Interviewer: The target is the histidine kinase N-terminal 7TM domain-containing protein from Haloarculaceae, or perhaps one domain of it. The binder is a 66-residue minibinder.
Target sequence: MGSLLQVYLLGLSIGAAGCLSLSYVAWRYRPKPGTRPLAGSMLAAAFWLTTTLLSWASTDPTTAMFWRRLTYAGITLDVAFLFLFALEYGGTSGT
Starting binder sequence: DFEEEIEEAIDEVLELLDELAEDDDEDDEVIKELVKEYFKFLSFAGDDGLVVIKTFKDILEAAKAQ

The predicted pose of the binder on its target:
């Protein structure tokens, strides 16, 4: 039982670190259209995964809810950046 | 089951990116690889991750139809 939670928290940590690394790589492909919002979405995902990790690590329900609210902000930003990516990559990527 | 759904959603996104991409651009292949790995990491968020991947698929389908 405890090891399942530990595996989940480890996965969130790896995912957050992975998304940060990918954001850096995507940023390096400027000026290709779409790379800026893609890097932004990856940063939002790293924020999302980190706040989820902190929510699950919290022992206090009030603190867990605080992190969960920030998680939803991260998800919203992630989708917004993915929408911007679709506009740039699909609309102007042919230049 | 869940892993299959994730892989299927990722594959659909990658197909849509191919349809939007410029021909013969190696940077487009890099973008596809970055998106693939990104969504694999995002899947660690569980169902919320899958929802975001499917939302992006829908956004790309809408963009393609325009």
């Amino acid at each position: 039982m405890g090891s399942l939670l530990q595996v989940y928290l480890l996965g969130l940590s790896i995912g957050a670190a992975g998304c940060l690394s990918l954001s850096y790589v995507a940023w390096r492909y400027r000026p290709k259209p779409g790379t800026r919002p893609l890097a932004g979405s990856m940063l939002a995902a790293a924020f999302w995964l980190t706040t989820t990790l902190l929510s699950w690590a919290s022992t206090d329900p009030t603190t867990a809810m605080f992190w969960r609210r920030l998680t939803y902000a991260g998800i919203t930003l992630d989708v917004a950046f993915l929408f911007l990516f679709a506009l740039e990559y699909g609309g102007t990527s042919g230049t | 089951d869940f892993e299959e759904e994730i892989e299927e959603a990722i594959d659909e996104v990658l197909e849509l990116l191919d349809e939007l991409a410029e021909d013969d651009d190696e940077d487009d292949e890099v973008i596809k690889e970055l998106v693939k790995e990104y969504f694999k990491f995002l899947s660690f968020a569980g169902d919320d991750g899958l929802v975001v991947i499917k939302t992006f698929k829908d956004i790309l389908e809408a963009a393609k139809a325009q």
How does the starting design sit?

Designer: It lays three helices against a mostly greasy, helical surface. Binder helix 2 does most of the work: F41 and F44 lie over target glycines G11, G15 and G18, while Y38 reaches C19, L38, S41, M42 and A45 and hydrogen-bonds to S41 and D78. Near one edge, binder D25 and D28 form salt bridges with the target's K32. Helix 1 offers L17 to target F85 and Y89, and helix 3 offers F56 to L82 and F85. All of this is computed, not measured: a model predicts each interface, and its scoring supplies the changes in binding.

Interviewer: The first candidate carries two mutations, A21Y in the loop after helix 1 and Y38V in helix 2. What happens?

Designer: It underperforms the parent in silico, so the parent stays. Y21 keeps the target's Y89 and adds G90 and a hydrogen bond to the backbone of A86. V38, however, keeps only M42 and loses every hydrogen bond Y38 made. Valine has no polar group to replace the tyrosine hydroxyl, which probably matters, though the pair is not separated.

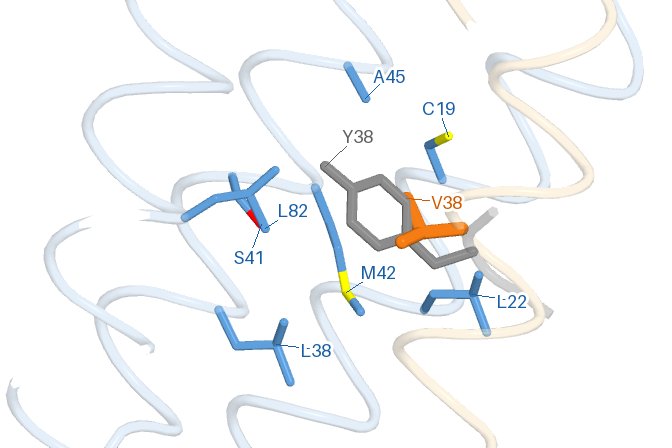
Close-up of Y38V, with the old side chain gray, the new one orange and target residues C19, L22, L38, S41, M42, A45 and L82 blue. Only one of the repeated predictions is pictured each time, with dashes for its possible hydrogen bonds; a bond that most other predictions lack is treated as absent in the text.

Interviewer: What about L20F in helix 1 together with F56L in helix 3?

Designer: Predicted binding is about level with the parent, which is kept. F20 adds the target's Y89 to the G90 contact L20 already had, and L56 still covers L82 and F85. Nearby, binder V52 lets go of V79. All the side chains swapped here are nonpolar, which may be why so little changes.

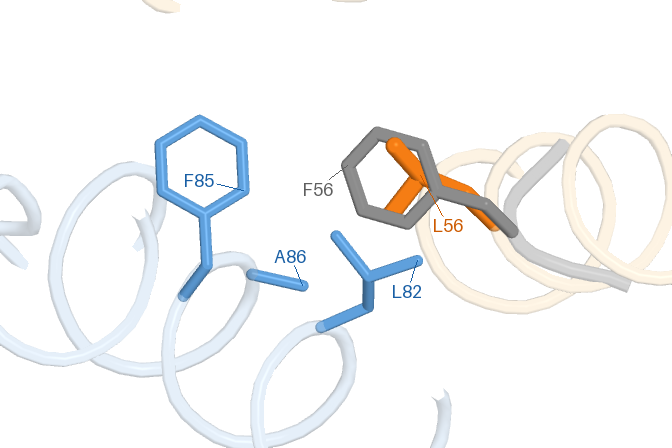
Close-up of F56L, with target residues L82, F85 and A86.

Interviewer: Now a single mutation in the middle of helix 2, L34I. Does it matter?

Designer: Hardly: it scores on a par with the parent and is not carried forward. L34 sits on target V25 and A26; I34 holds V25 but trades A26 for L22 and M42. Binder Y38 loses its bond to the S41 side chain. Leucine and isoleucine are similar in size and greasiness, which plausibly explains the near tie.

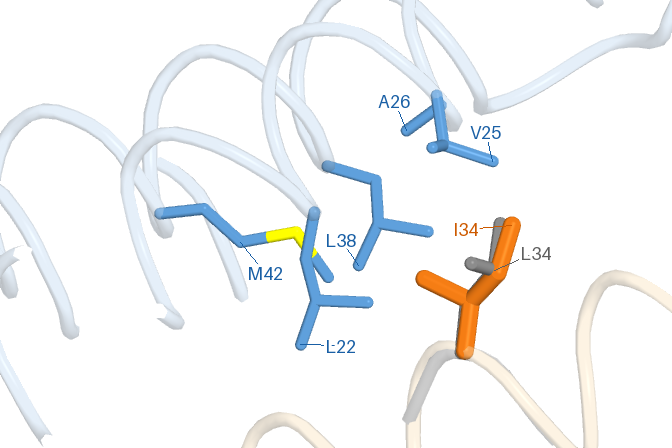
Close-up of L34I, with target residues L22, V25, A26, L38 and M42.

Interviewer: D58A, in helix 3?

Designer: No real change in predicted binding, and the parent stays. Neither D58 nor A58 has a steady contact with the target, so removing the charge probably has little to act on.

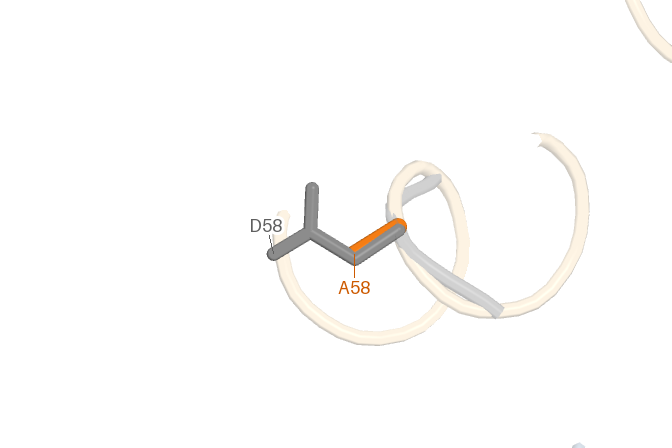
Close-up of D58A, where no target residue is close enough to be drawn.

Interviewer: The next candidate pairs L42F in helix 2 with F56Y in helix 3. How does it fare?

Designer: It is predicted to destabilize the complex badly, and it is dropped. F42 keeps the target's W48 and gains A45, while Y56 holds L82 but gives up F85. The added hydroxyl may sit poorly among greasy neighbors, but the two mutations came together, so neither can be blamed alone.

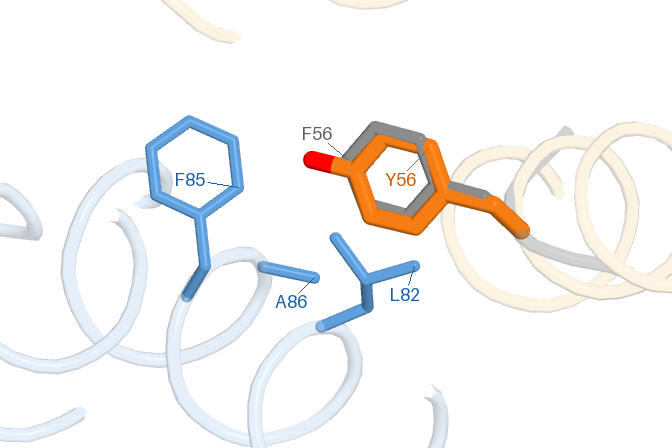
Close-up of F56Y, with target residues L82, F85 and A86.

Interviewer: F41W and L42N are neighbors in helix 2. What do they do together?

Designer: They make a poorer predicted binder, and the parent stands. W41 still covers I14, G15 and G18 of the target but loses L22; N42 keeps W48. Binder Y38 also loses both of its bonds to S41. Tryptophan's extra bulk and asparagine's polarity could each contribute.

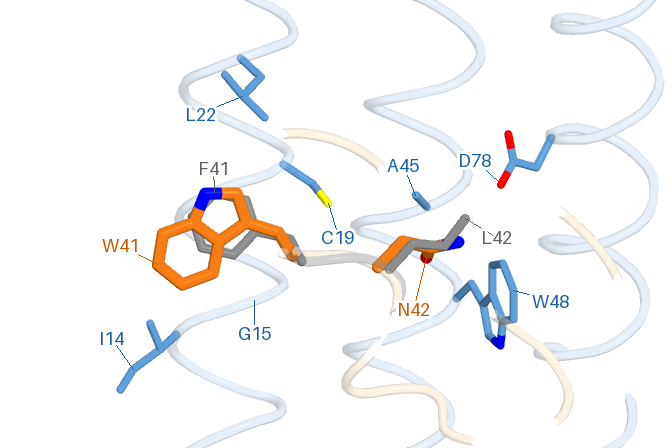
Close-up of F41W and L42N, with target residues I14, G15, C19, L22, A45, W48 and D78.

Interviewer: L17E in helix 1 comes with D27N at the start of helix 2. What is the result?

Designer: This candidate underperforms in silico and is set aside. L17 touches target F85 and Y89; E17 keeps only Y89. D27 rests on Y29 and K32, and N27 keeps only K32. A charge in place of a greasy side chain near F85 is a likely cost, though D27N may share it.

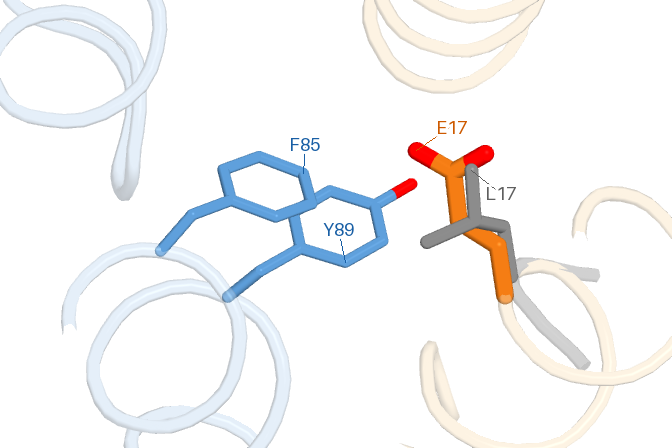
Close-up of L17E, with target residues F85 and Y89.

Interviewer: A45I stands alone, near the end of helix 2. Where does it land?

Designer: It outperforms the parent in silico and becomes the new parent. A45 touches only the target's W48. I45 keeps that contact, adds L49, and its backbone hydrogen-bonds to Y8. The larger nonpolar side chain probably helps by covering more of this greasy patch.

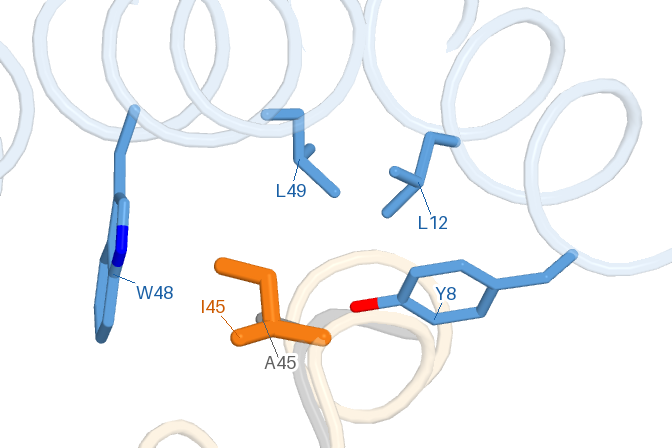
Close-up of A45I, with target residues Y8, L12, W48 and L49.

Interviewer: Two prolines now, on top of I45: D24P in the loop before helix 2 and D48P at the start of helix 3. What do they change?

Designer: The pair is predicted to stabilize the complex, and both prolines join I45 in the parent. The contacts explain little: residue 24 has no steady contact before or after, and P48 keeps the target's W48 just as D48 did. Proline is rigid and often suits loops and helix starts, so a steadier binder is possible, but that is a guess.

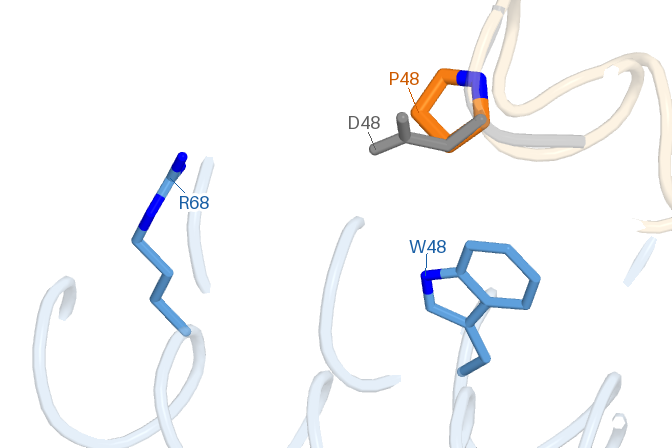
Close-up of D48P, with target residues W48 and R68.

Interviewer: D28K and F41L both fall in helix 2. What is their combined effect?

Designer: A poorer predicted binder, so the parent is unchanged. D28 pairs with the target's K32 and hydrogen-bonds to Y89; K28 merely touches Y89. Binder D27 picks up a salt bridge to K32 while D25 loses its own. L41 keeps G15 and G18 and gains C19, but misses I14 and L22. Placing lysine near lysine is probably unfavorable, and leucine lacks phenylalanine's broad ring.

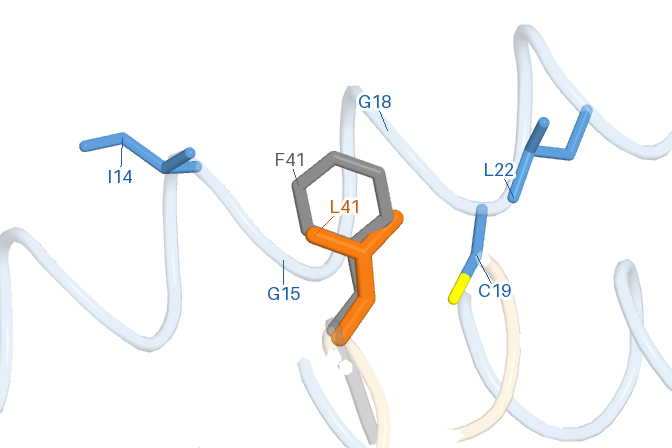
Close-up of F41L, with target residues I14, G15, G18, C19 and L22.

Interviewer: And F41H with I45D?

Designer: Predicted binding falls far below the parent's, and neither mutation is kept. H41 retains G15 and G18 but loses the target's I14 and L22. D45 actually gains contacts, with hydrogen bonds to Y8 and W48 and packing against L12. The likely problem is polar groups placed in a greasy surface, which a longer contact list need not repay.

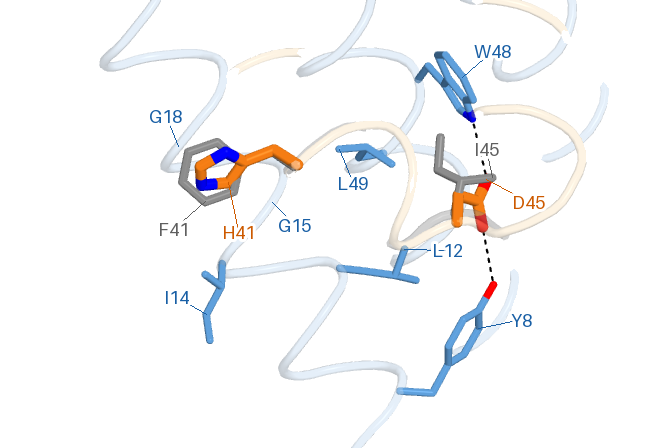
Close-up of F41H and I45D, with target residues Y8, L12, I14, G15, G18, W48 and L49.

Interviewer: L17W, by itself in helix 1?

Designer: It underperforms by a wide margin in silico, and L17 stays. W17 still touches target F85 and Y89, so the direct contacts do not show the trouble. Elsewhere, binder I31 and Y38 both lose L38, and Y38 loses its bond to the S41 backbone. Tryptophan may simply be too large here, disturbing its surroundings.

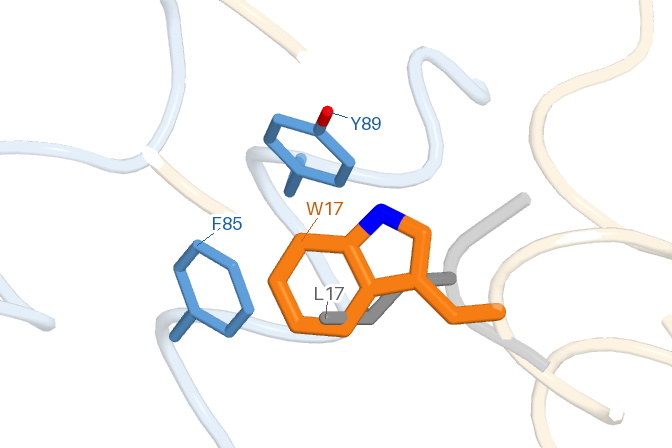
Close-up of L17W, with target residues F85 and Y89.

Interviewer: I45A restores the original residue in helix 2, and A63V alters the end of helix 3. What does the pair do?

Designer: It is a better predicted binder, and becomes the parent with A45, V63 and both prolines. A45 keeps the target's W48 but gives up L49 and the backbone bond to Y8. V63 touches A86 and G90, where A63 had no steady contact. Valine's added greasy surface is a plausible source of the gain, but no candidate tests it alone.

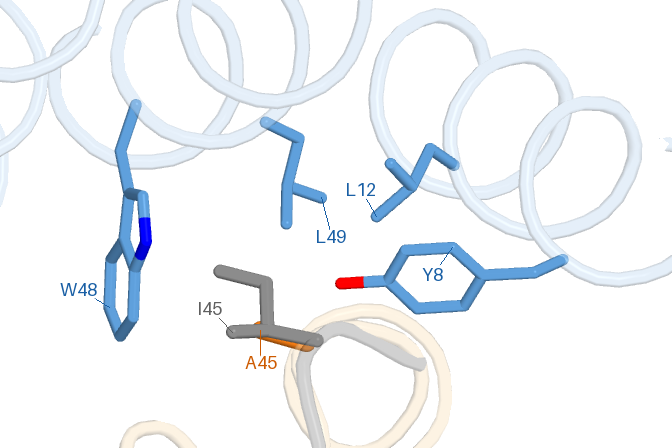
Close-up of I45A, with target residues Y8, L12, W48 and L49.

Interviewer: V35L and F44Y, both in helix 2?

Designer: Together they are predicted to weaken binding, and the parent holds. L35 keeps target L38 and F85, while Y44 keeps G11 and G15 but loses I14. Binder Y38 also drops its bond to the S41 side chain. The new hydroxyl on residue 44 may be unwelcome beside such nonpolar neighbors.

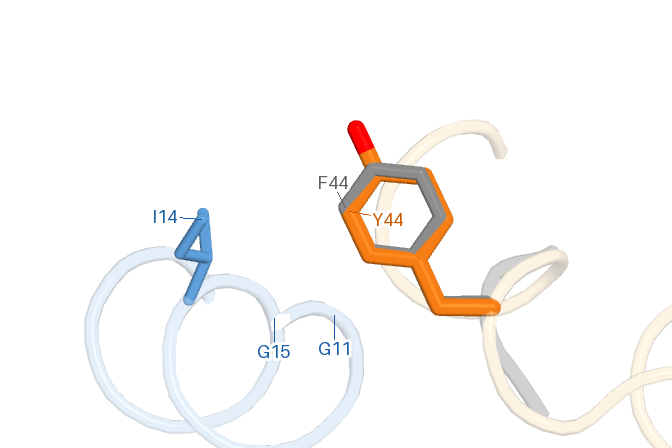
Close-up of F44Y, with target residues G11, I14 and G15.

Interviewer: What follows from Y38H in helix 2 with L60M in helix 3?

Designer: A steep predicted loss, so both are discarded. H38 keeps only the target's M42; the bonds to S41 and D78 vanish, along with the rest of the packing. M60 has only a faint touch on A86. Histidine is polar but smaller than tyrosine, and probably cannot fill the same role.

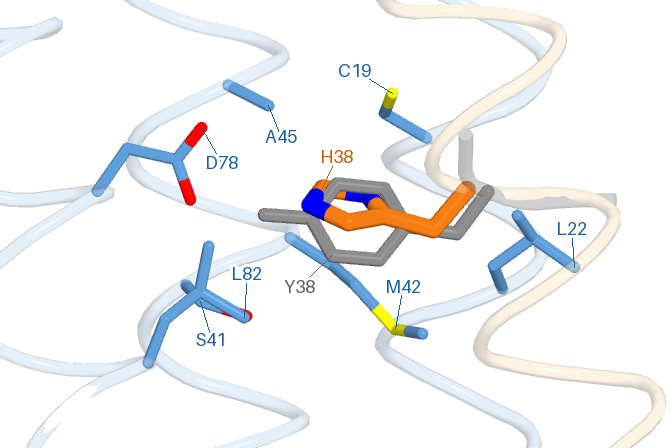
Close-up of Y38H, with target residues C19, L22, S41, M42, A45, D78 and L82.

Interviewer: L34M and F39Y, again in helix 2?

Designer: This candidate is a far poorer predicted binder, and the parent remains. M34 holds V25 and A26 and even adds L22, but Y39 nearly loses the target's L82. Binder I31, V35 and Y38 each drop a contact too. A hydroxyl facing greasy L82 may be part of the cost; the pair leaves that open.

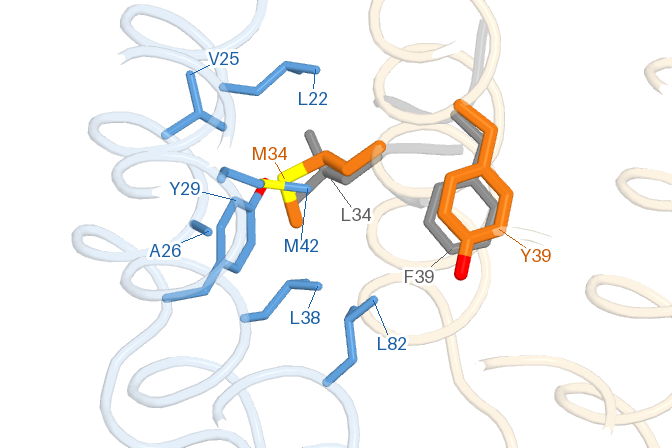
Close-up of L34M and F39Y, with target residues L22, V25, A26, Y29, L38, M42 and L82.

Interviewer: D28Y and V35Y put two tyrosines into helix 2. How do they score?

Designer: Much worse than the parent, which is retained. Y28 still touches the target's Y89 but loses the hydrogen bond there and the salt bridge to K32. Y35 keeps L38 and F85 and adds L82. Losing the negative charge opposite K32 probably hurts, and the bulk at 35 may as well.

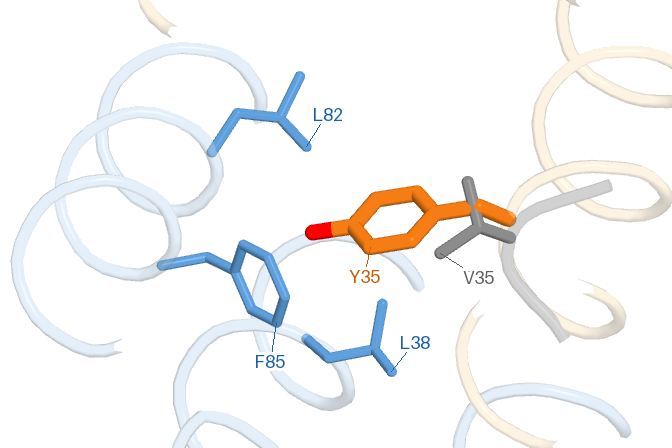
Close-up of V35Y, with target residues L38, L82 and F85.

Interviewer: E3P, near the start of helix 1, joins I59M in helix 3. Any shift?

Designer: None to speak of; it matches the parent in silico and is not adopted. Residue 3 has no steady contact either way, and M59 stays on the target's F83 as I59 did. One nonpolar side chain replacing another plausibly costs little.

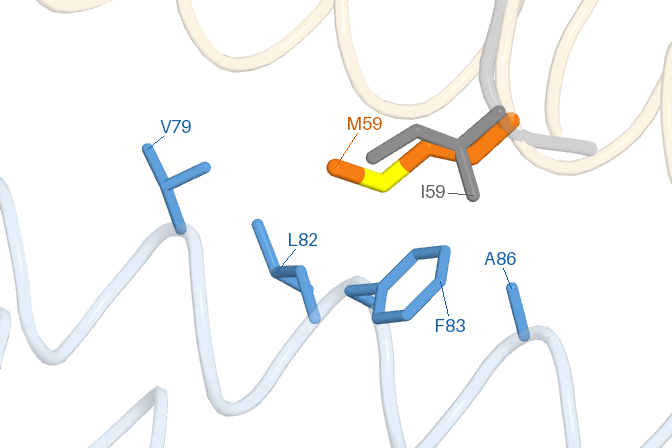
Close-up of I59M, with target residues V79, L82, F83 and A86.

Interviewer: Which design stands at the end?

Designer: The one with D24P, D48P and A63V, and with alanine back at 45. It is predicted to bind far better than the starting design, and the model is confident in its pose.
Final binder sequence: DFEEEIEEAIDEVLELLDELAEDPDEDDEVIKELVKEYFKFLSFAGDPGLVVIKTFKDILEAVKAQ

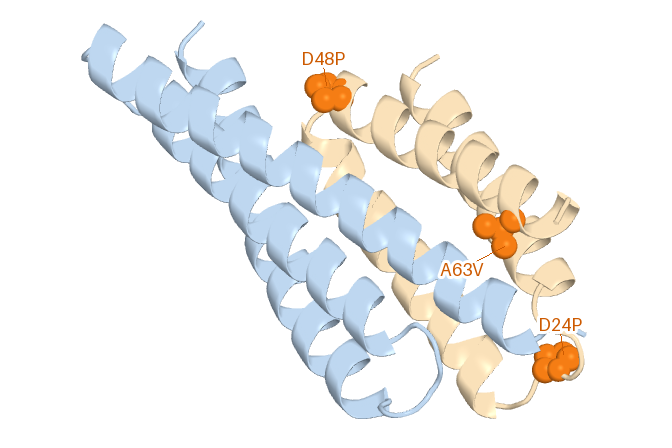
The whole final complex, target pale blue and binder pale orange, with the side chains that differ from the start as orange spheres.

Interviewer: So what does this target want from a binder?

Designer: The predictions favor a greasy helix 2 with a few well-placed polar groups. Position 38 favors tyrosine, which packs and hydrogen-bonds at once; valine and histidine both lose, though each came with a partner. Position 41 favors phenylalanine over the target's glycines, since tryptophan, leucine and histidine all sit in losing pairs. Position 28 favors aspartate facing K32, with lysine and tyrosine again in losing pairs.

Position 17 favors leucine: tryptophan fails there alone, and glutamate fails in a pair. Position 34 accepts isoleucine, and 45 takes small or medium nonpolar residues. At 56, leucine passes, while tyrosine appears only in a losing pair. Valine at 63 and prolines at 24 and 48 are favored, though each arrived with another mutation.

What to avoid, on these predictions, is charge or a stray hydroxyl against the greasy surface, and extra bulk where the fit is already close. More contacts do not guarantee a better predicted binder.